# Antibody Fv design against a WXG100 family protein

An exposed glycine leaves a shallow spot among the charged and polar side chains of this helical site. The site belongs to a WXG100 family type VII secretion target from Bacillota, and the binder was an antibody Fv. All structures and outcomes here were computed, and none was measured.

Target sequence: MANQQKFDFDQAEGLKNKLQSEIAKIESDLKRMATMVEGVKSWWSGGSEEAFIANFQTTKGQVVTSLNKWIEDYKQLIGQIAEVKRQSDADLASKLKI

Starting Fv: VH: EVQLVESGGGLIQPGGSLRLSCAASGFTISSSDMSWVRQAPGKGLEWVSVIYSAGSTSYADSVKGRFTISRDNSKNTLYLQMSSLRAEDTAVYYCAREVNINLEYWGQGTMVTVSS VL: DIQMTQSPFTLSASVGDRVTITCRASQSILLALNWYQQKPGKAPKLLIYAADVLQSGVPSRFSGSESGTDFTLTISSLQPEDFATYYCQQARDRPFTFGQGTKVEIK

Co-folded model of the target and the binder:
Amino acid sequence: MANQQKFDFDQAEGLKNKLQSEIAKIESDLKRMATMVEGVKSWWSGGSEEAFIANFQTTKGQVVTSLNKWIEDYKQLIGQIAEVKRQSDADLASKLKI
Amino acid sequence: EVQLVESGGGLIQPGGSLRLSCAASGFTISSSDMSWVRQAPGKGLEWVSVIYSAGSTSYADSVKGRFTISRDNSKNTLYLQMSSLRAEDTAVYYCAREVNINLEYWGQGTMVTVSS
Amino acid sequence: DIQMTQSPFTLSASVGDRVTITCRASQSILLALNWYQQKPGKAPKLLIYAADVLQSGVPSRFSGSESGTDFTLTISSLQPEDFATYYCQQARDRPFTFGQGTKVEIK
């Protein structure tokens, strides 16, 4: 019918790889920020400094795991769309046989 | 309080089938990614399978085609249907709730022994 | 699949010792490394996630660090309740894979 749509399976795999590469850059940036925050030790010591750094580390960990979850879900969605496209094409090919 | 209680383990002959259950409480099972992880006696941990919150599934190569993960949201229960069981499937099977990828909550496990 | 190589397999230590366990990934996993503690007959317990972040309720004597593909779990002053088996786990790609484990025993 009117909605025959293009889907490139190699490009879909490429998108999954690009998303993985981009989250790696974000993780590297977060690690650099953590190093900056740990640098307060050169002029700040005590329980309040320890709590400050610990709170930053905890928040960084939560951000990292949330980003990884988001990208994993999106990669799973791409895989599901690809599988629907394969099944739709196989169904059409089957209907063209007598 | 989050709780996971596995059941359905036992002694089975090679080639047999077994269904494991994991009753969840303290959260809605469909709101989390849920995994099975196994540990052979005296050995390390091996991830087996996941069912994602959205319903898709993934499996370790060692169990693909033989094991099926599923859930019943009305019973708040996770399942692992195992078939064509082999001696190397002998293990304690844990269900685990994932929080942002992390295996944060674990049941106490159910033992599966595959022996003739 | 990403292989996780953990060392040592067994470690004898006394209460109060500094204990170091290492884990190496076969490829880059960046910060996606978790550590678990397991006592006999019990399920694993998550200690550290994202390489260096303590899970809630985990004592501050536990710490994690990374350099490239090498990851370290450190217990700064071993306590009696810390005698257990420890596992690293990569959380970058499924299938998730674990190190072989390190049993920390009383010397």

Binder residues are marked heavy or light and numbered sequentially along each chain, without an antibody numbering scheme. Each variant was built on, and compared with, the best design so far, called the template.

Variant 1. Light Y49F removed the hydroxyl from a framework tyrosine that lay against target Gly61 and Thr65. The calculation scored it level with the template, which was retained. Phenylalanine covered the same residues, suggesting that the hydroxyl added little.

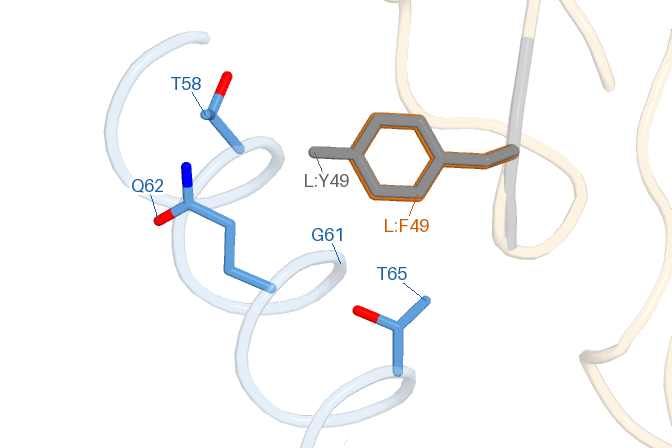
Light Y49F beside target Gly61 and Thr65, with the old side chain gray, the new one orange and target residues blue. In every panel, a dashed line is a polar contact in that particular model; the discussion ignores those that don't recur across predictions.

Variant 2. Heavy S56G removed a CDR-H2 side chain that rested on target Gln80. Predicted affinity held steady, and the swap was not kept. Glycine only grazed target Gln76 and Gln80, so the serine's contact was probably worth little.

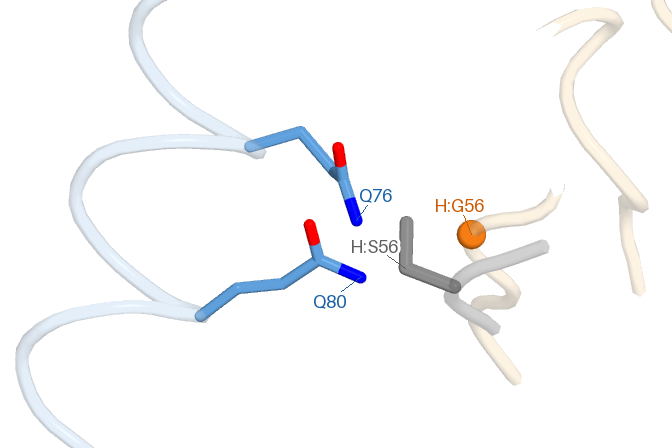
Heavy S56G with target Gln76 and Gln80.

Variant 3. Light A50L + R92Y changed a CDR-L2 alanine that skimmed target Gly61 and Val64, and a CDR-L3 arginine that formed a salt bridge with target Glu27 and a hydrogen bond to Asn68. The pair was strongly disfavored by the calculation and was dropped. No reliable pose emerged. Leucine may have crowded the helix, or the lost charge pair may have mattered, but the swaps were not separated.

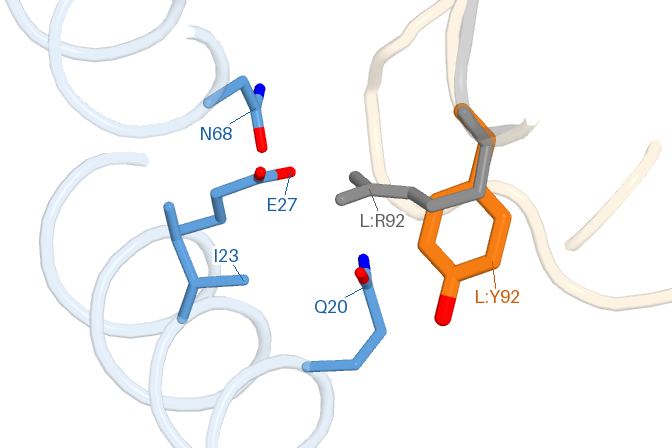
Light R92Y overlaid on the template's pose, near target Gln20, Ile23, Glu27 and Asn68.

Variant 4. Heavy I101V shortened a CDR-H3 residue lying against target Asn68, Lys69 and Glu72. The variant scored about the same as the template and was set aside. Valine still met Asn68 and Lys69 but fell short of Glu72, apparently at little cost.

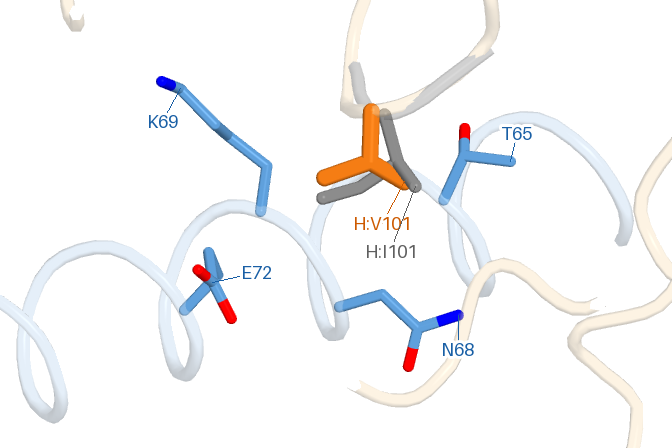
Heavy I101V among target Thr65, Asn68, Lys69 and Glu72.

Variant 5. Light A32N placed an amide in CDR-L1, where alanine had made no consistent target contact. The swap was predicted to strengthen binding and entered the template. Asparagine hydrogen-bonded to target Glu27 and Asn68, plausibly putting an idle position to use between polar partners. Light Leu31 gained contact with target Lys31, and light Arg92 with Gln20. These gains seemingly outweighed the loss of the light Arg92 hydrogen bond to Asn68 and of a salt bridge between light Asp93 and target Lys75.

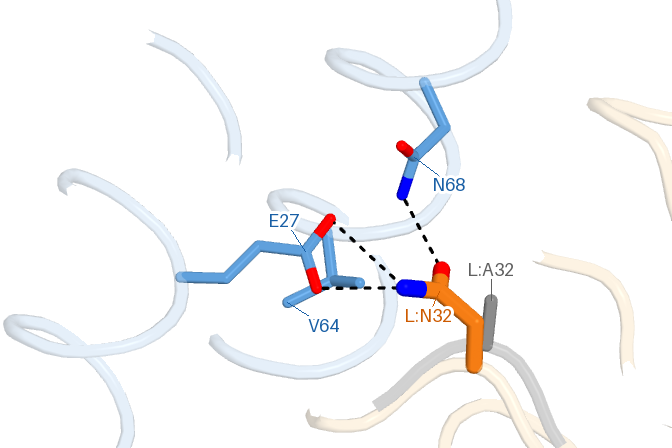
Light A32N with target Glu27, Val64 and Asn68.

Variant 6. Heavy Y52R + light V53T replaced a CDR-H2 tyrosine that hydrogen-bonded to target Glu72 and lay against it and Gln76, along with a CDR-L2 valine that brushed target Gln57, Thr58 and Gly61. Predicted affinity rose, and both swaps were carried forward. Arginine formed a salt bridge with Glu72 and kept the Gln76 contact, while threonine settled against Gly61. Heavy Ser56 lost target Gln80, and heavy Asp33 came near the like-charged Glu72. A positive charge beside acidic Glu72 and Asp73 was a plausible source of the gain, though threonine may have shared in it.

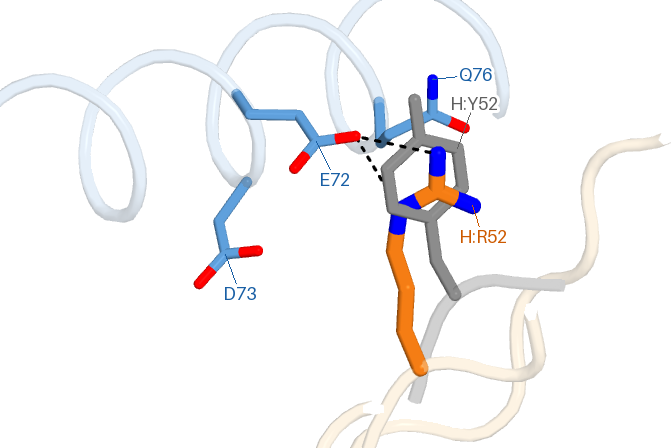
Heavy Y52R facing target Glu72, Asp73 and Gln76.

Variant 7. Heavy S31D + light L30F + light A91S altered two residues without stable target contacts, plus light Leu30 in CDR-L1, which touched target Ala24 and Glu27. The set was expected neither to help nor to hurt, so the template stood. The new aspartate and serine found no lasting partners, and phenylalanine touched only Ala24, offering no evident advantage.

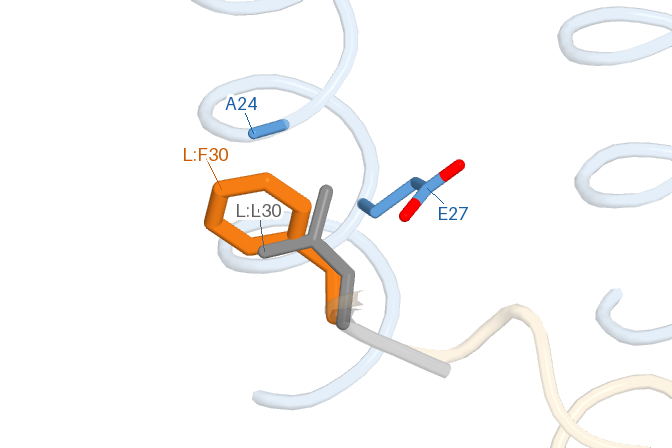
Light L30F beside target Ala24 and Glu27.

Variant 8. Light L31F enlarged a CDR-L1 leucine that contacted target Glu27 and Val64 and hydrogen-bonded to Glu27 through its backbone. This variant scored below the template and was discarded. Phenylalanine touched the same residues, but the hydrogen bond was gone. The rigid ring may have nudged the loop out of position.

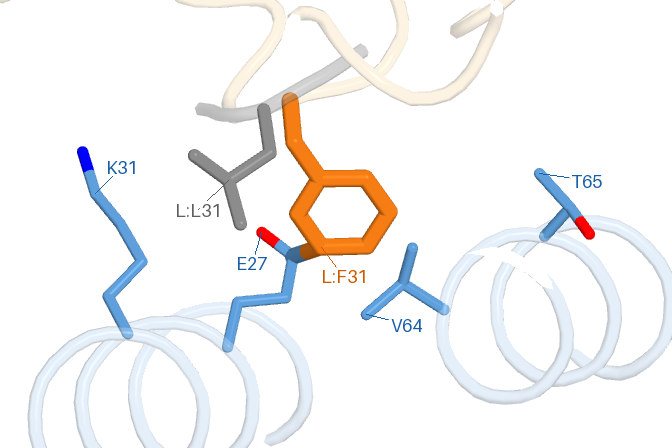
Light L31F among target Glu27, Lys31, Val64 and Thr65.

Variant 9. Heavy A54F + heavy I101F + light L30F introduced three aromatic rings. In the template, heavy Ala54 in CDR-H2 had no regular partner, heavy Ile101 touched target Lys69, and light Leu30 touched target Ala24 and Glu27. The calculation favored the combination, which became the template.

Heavy Phe54 lay against target Asp73, heavy Phe101 against Lys69 and Glu72, and light Phe30 against Glu27, Lys31 and Val64. Heavy Ser56 gained a hydrogen bond to Gln80, heavy Asn100 reached Lys69, and heavy Arg52 switched its salt bridge from Glu72 to Asp73. Light Asn32 now touched Asn68 without hydrogen-bonding to it. Rings can cover the hydrocarbon stems of charged side chains, which may explain the gain. No single swap could be credited, and L30F had already appeared in a neutral set.

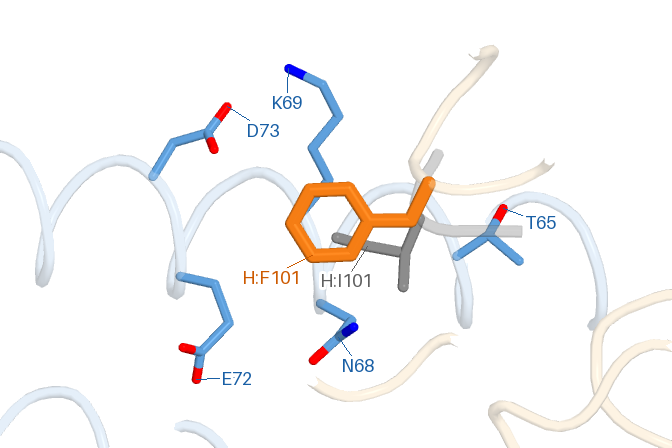
Heavy I101F with target Thr65, Asn68, Lys69, Glu72 and Asp73.

Variant 10. Heavy N100G + light A91I changed both CDR3 loops. The asparagine had touched target Thr65, Ser66 and Lys69, with a hydrogen bond to Ser66, and the alanine's backbone had hydrogen-bonded to target Asn68. Predicted affinity fell sharply, and neither swap was kept. The complex could not be modelled with confidence. Glycine may have removed a polar anchor, or isoleucine may have been too bulky so close to the helix.

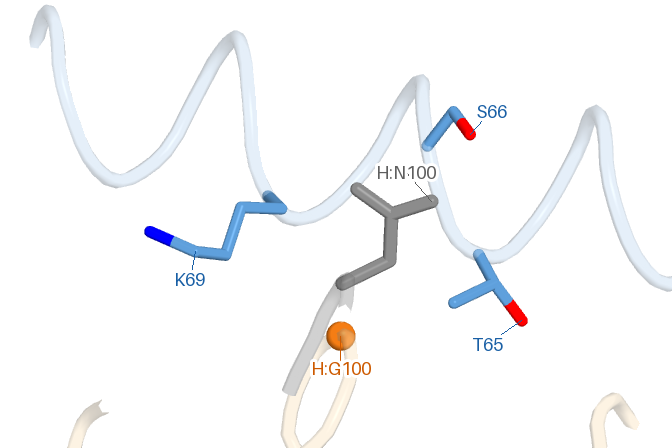
Heavy N100G near target Thr65, Ser66 and Lys69.

Variant 11. Heavy R52Y + F54G restored the starting tyrosine and removed a nearby ring. Arginine had paired with target Asp73 and hydrogen-bonded to Gln76, while phenylalanine had rested on Asp73. The variant scored far below the template and was rejected. Tyrosine touched only Gln76, and glycine had no stable contact. Light Phe30 also lost target Lys31, and contacts around Asn68 rearranged. Releasing Asp73 from both sides probably contributed to the drop.

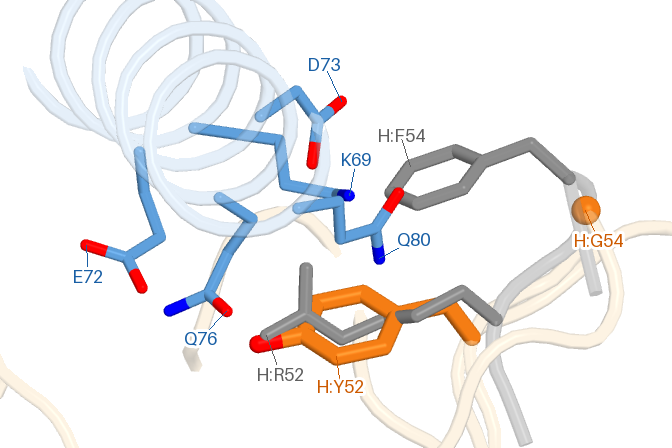
Heavy R52Y + F54G with target Lys69, Glu72, Asp73, Gln76 and Gln80.

Variant 12. Heavy S56H + light F30Y + light D93R replaced the serine bonded to target Gln80, the ring against target Glu27, Lys31 and Val64, and a CDR-L3 aspartate near the like-charged target Glu72. Together they were expected to hurt binding greatly, and the template was unchanged. The pose moved, none of the new residues held a contact, and heavy Phe54 lost Asp73. Reversing the charge near Glu72 yielded no salt bridge, and the contacts did not reveal which swap caused the move.

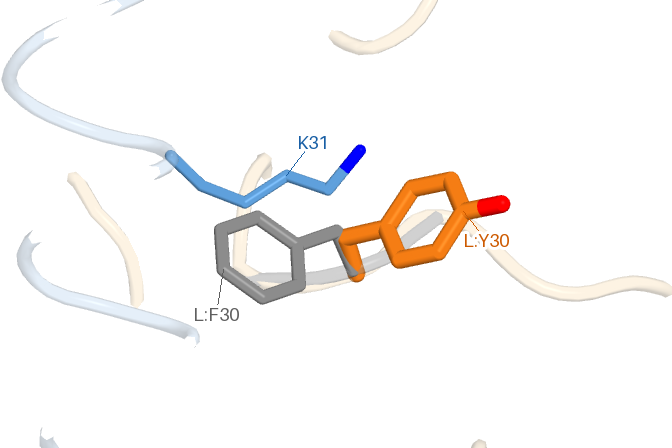
Light F30Y near target Lys31, in an overlay of template and variant.

Variant 13. Heavy R52V put a short hydrophobic residue in place of the arginine that engaged target Asp73 and Gln76. This swap alone was predicted to weaken binding greatly and was dropped. Valine made no lasting contact and the Fv shifted, parting heavy Phe54 from Asp73 and light Phe30 from target Lys31. The position apparently needed reach and polarity, which tyrosine had partly supplied in earlier templates.

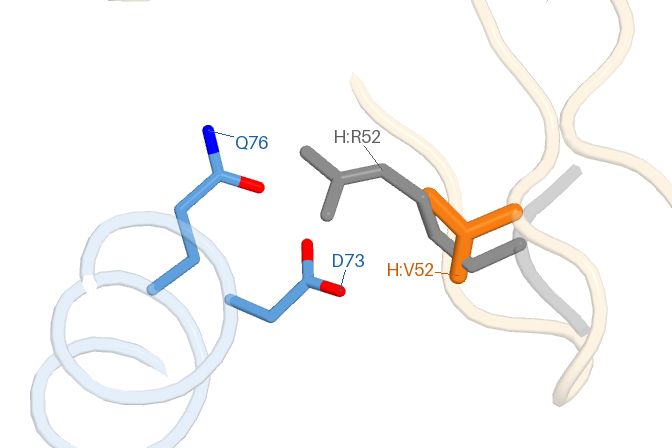
Heavy R52V with target Asp73 and Gln76.

Variant 14. Heavy F101P + heavy N102S + light D52S changed the ring on target Lys69 and Glu72, a CDR-H3 asparagine that grazed target Thr65, and a CDR-L2 aspartate salt-bridged to target Lys60. The calculation heavily disfavored the set, and it went no further. Proline kept only Lys69, heavy Ser102 had no steady partner, and light Ser52 merely brushed Gln57 and Lys60. Heavy Asn100 lost its packing against Ser66 and Lys69, although light Asp93 regained Lys75. A distorted CDR-H3, the missing Lys60 bridge, or both could have been responsible.

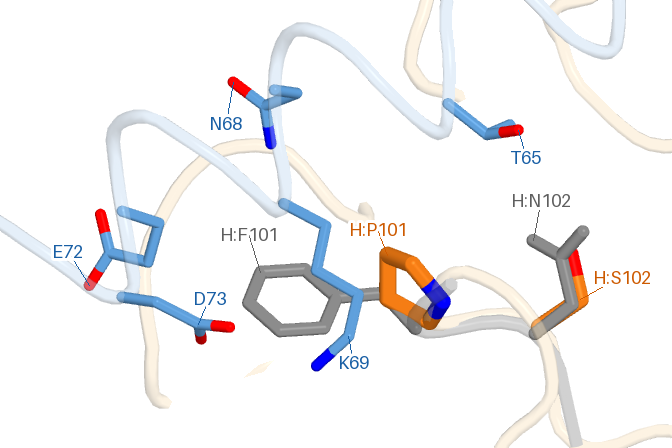
Heavy F101P + N102S beside target Thr65, Asn68, Lys69, Glu72 and Asp73.

Variant 15. Heavy S56P + light F30L + light N32S replaced the serine bonded to target Gln80, the ring on Glu27, Lys31 and Val64, and the asparagine against Asn68. Predicted affinity fell, so the template remained. Proline touched target Gln76, leucine returned to Ala24 and Glu27, and serine scarcely reached Asn68. Light Leu31 recovered its backbone bond to Glu27, but heavy Asp33 lost its salt bridge with Lys69. That loss and the thinner CDR-L1 contacts may both have counted.

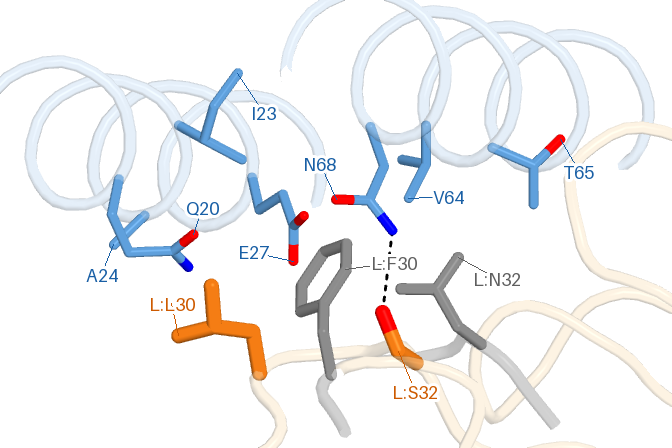
Light F30L + N32S with target residues including Ala24, Glu27, Val64 and Asn68.

Variant 16. Heavy F54W + light Y49N enlarged the ring on target Asp73 and removed the one over target Gly61 and Thr65. The variant scored on a par with the template and was not adopted. Tryptophan kept Asp73 and added a hydrogen bond to Gln80, while asparagine made only glancing contact with Gly61 and Thr65. A gain may have offset a loss, or neither swap mattered much.

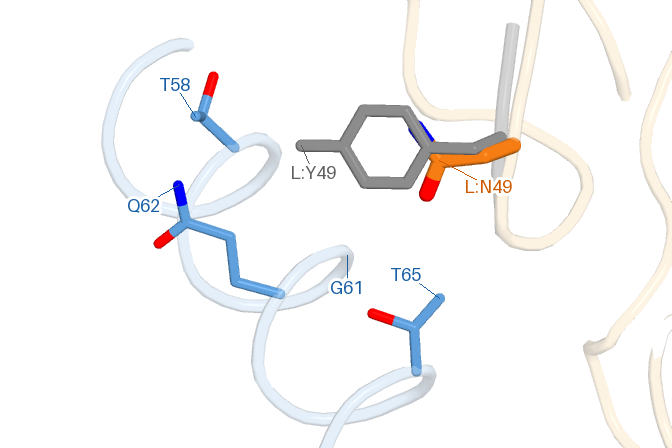
Light Y49N beside target Thr58, Gly61, Gln62 and Thr65.

The best design was variant 9, carrying heavy Y52R + A54F + I101F and light L30F + A32N + V53T. It scored far above the starting Fv, with a moderately confident predicted interface.

Final Fv: VH: EVQLVESGGGLIQPGGSLRLSCAASGFTISSSDMSWVRQAPGKGLEWVSVIRSFGSTSYADSVKGRFTISRDNSKNTLYLQMSSLRAEDTAVYYCAREVNFNLEYWGQGTMVTVSS VL: DIQMTQSPFTLSASVGDRVTITCRASQSIFLNLNWYQQKPGKAPKLLIYAADTLQSGVPSRFSGSESGTDFTLTISSLQPEDFATYYCQQARDRPFTFGQGTKVEIK

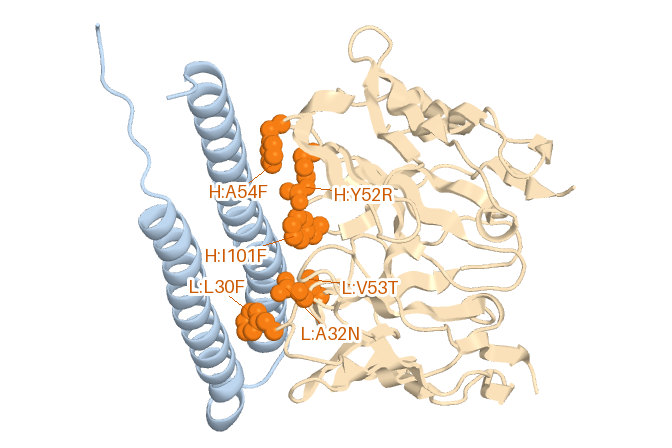
The whole final complex, with the target pale blue, the binder pale orange and side chains that differ from the start as orange spheres.

The predictions favored a long, positive side chain at heavy 52, facing target Glu72, Asp73 and Gln76, and an amide at light 32 beside target Asn68. Each had support from a single swap. Aromatic rings at heavy 54, heavy 101 and light 30 were favored as a group.

The best model also paired heavy Asp33 with target Lys69, light Asp52 with Lys60, light Glu66 with Lys31 and light Arg92 with Glu27, while heavy Asn100 hydrogen-bonded to Ser66. These contacts looked worth preserving, though none was tested alone. Light 49 tolerated loss of its hydroxyl, and heavy 56 loss of its side chain.

The calculations argued against a short hydrophobic residue at heavy 52 and phenylalanine in place of leucine at light 31. On evidence from combined swaps only, they also discouraged bulk at light 50 or 91, and glycine at heavy 100 or proline at heavy 101.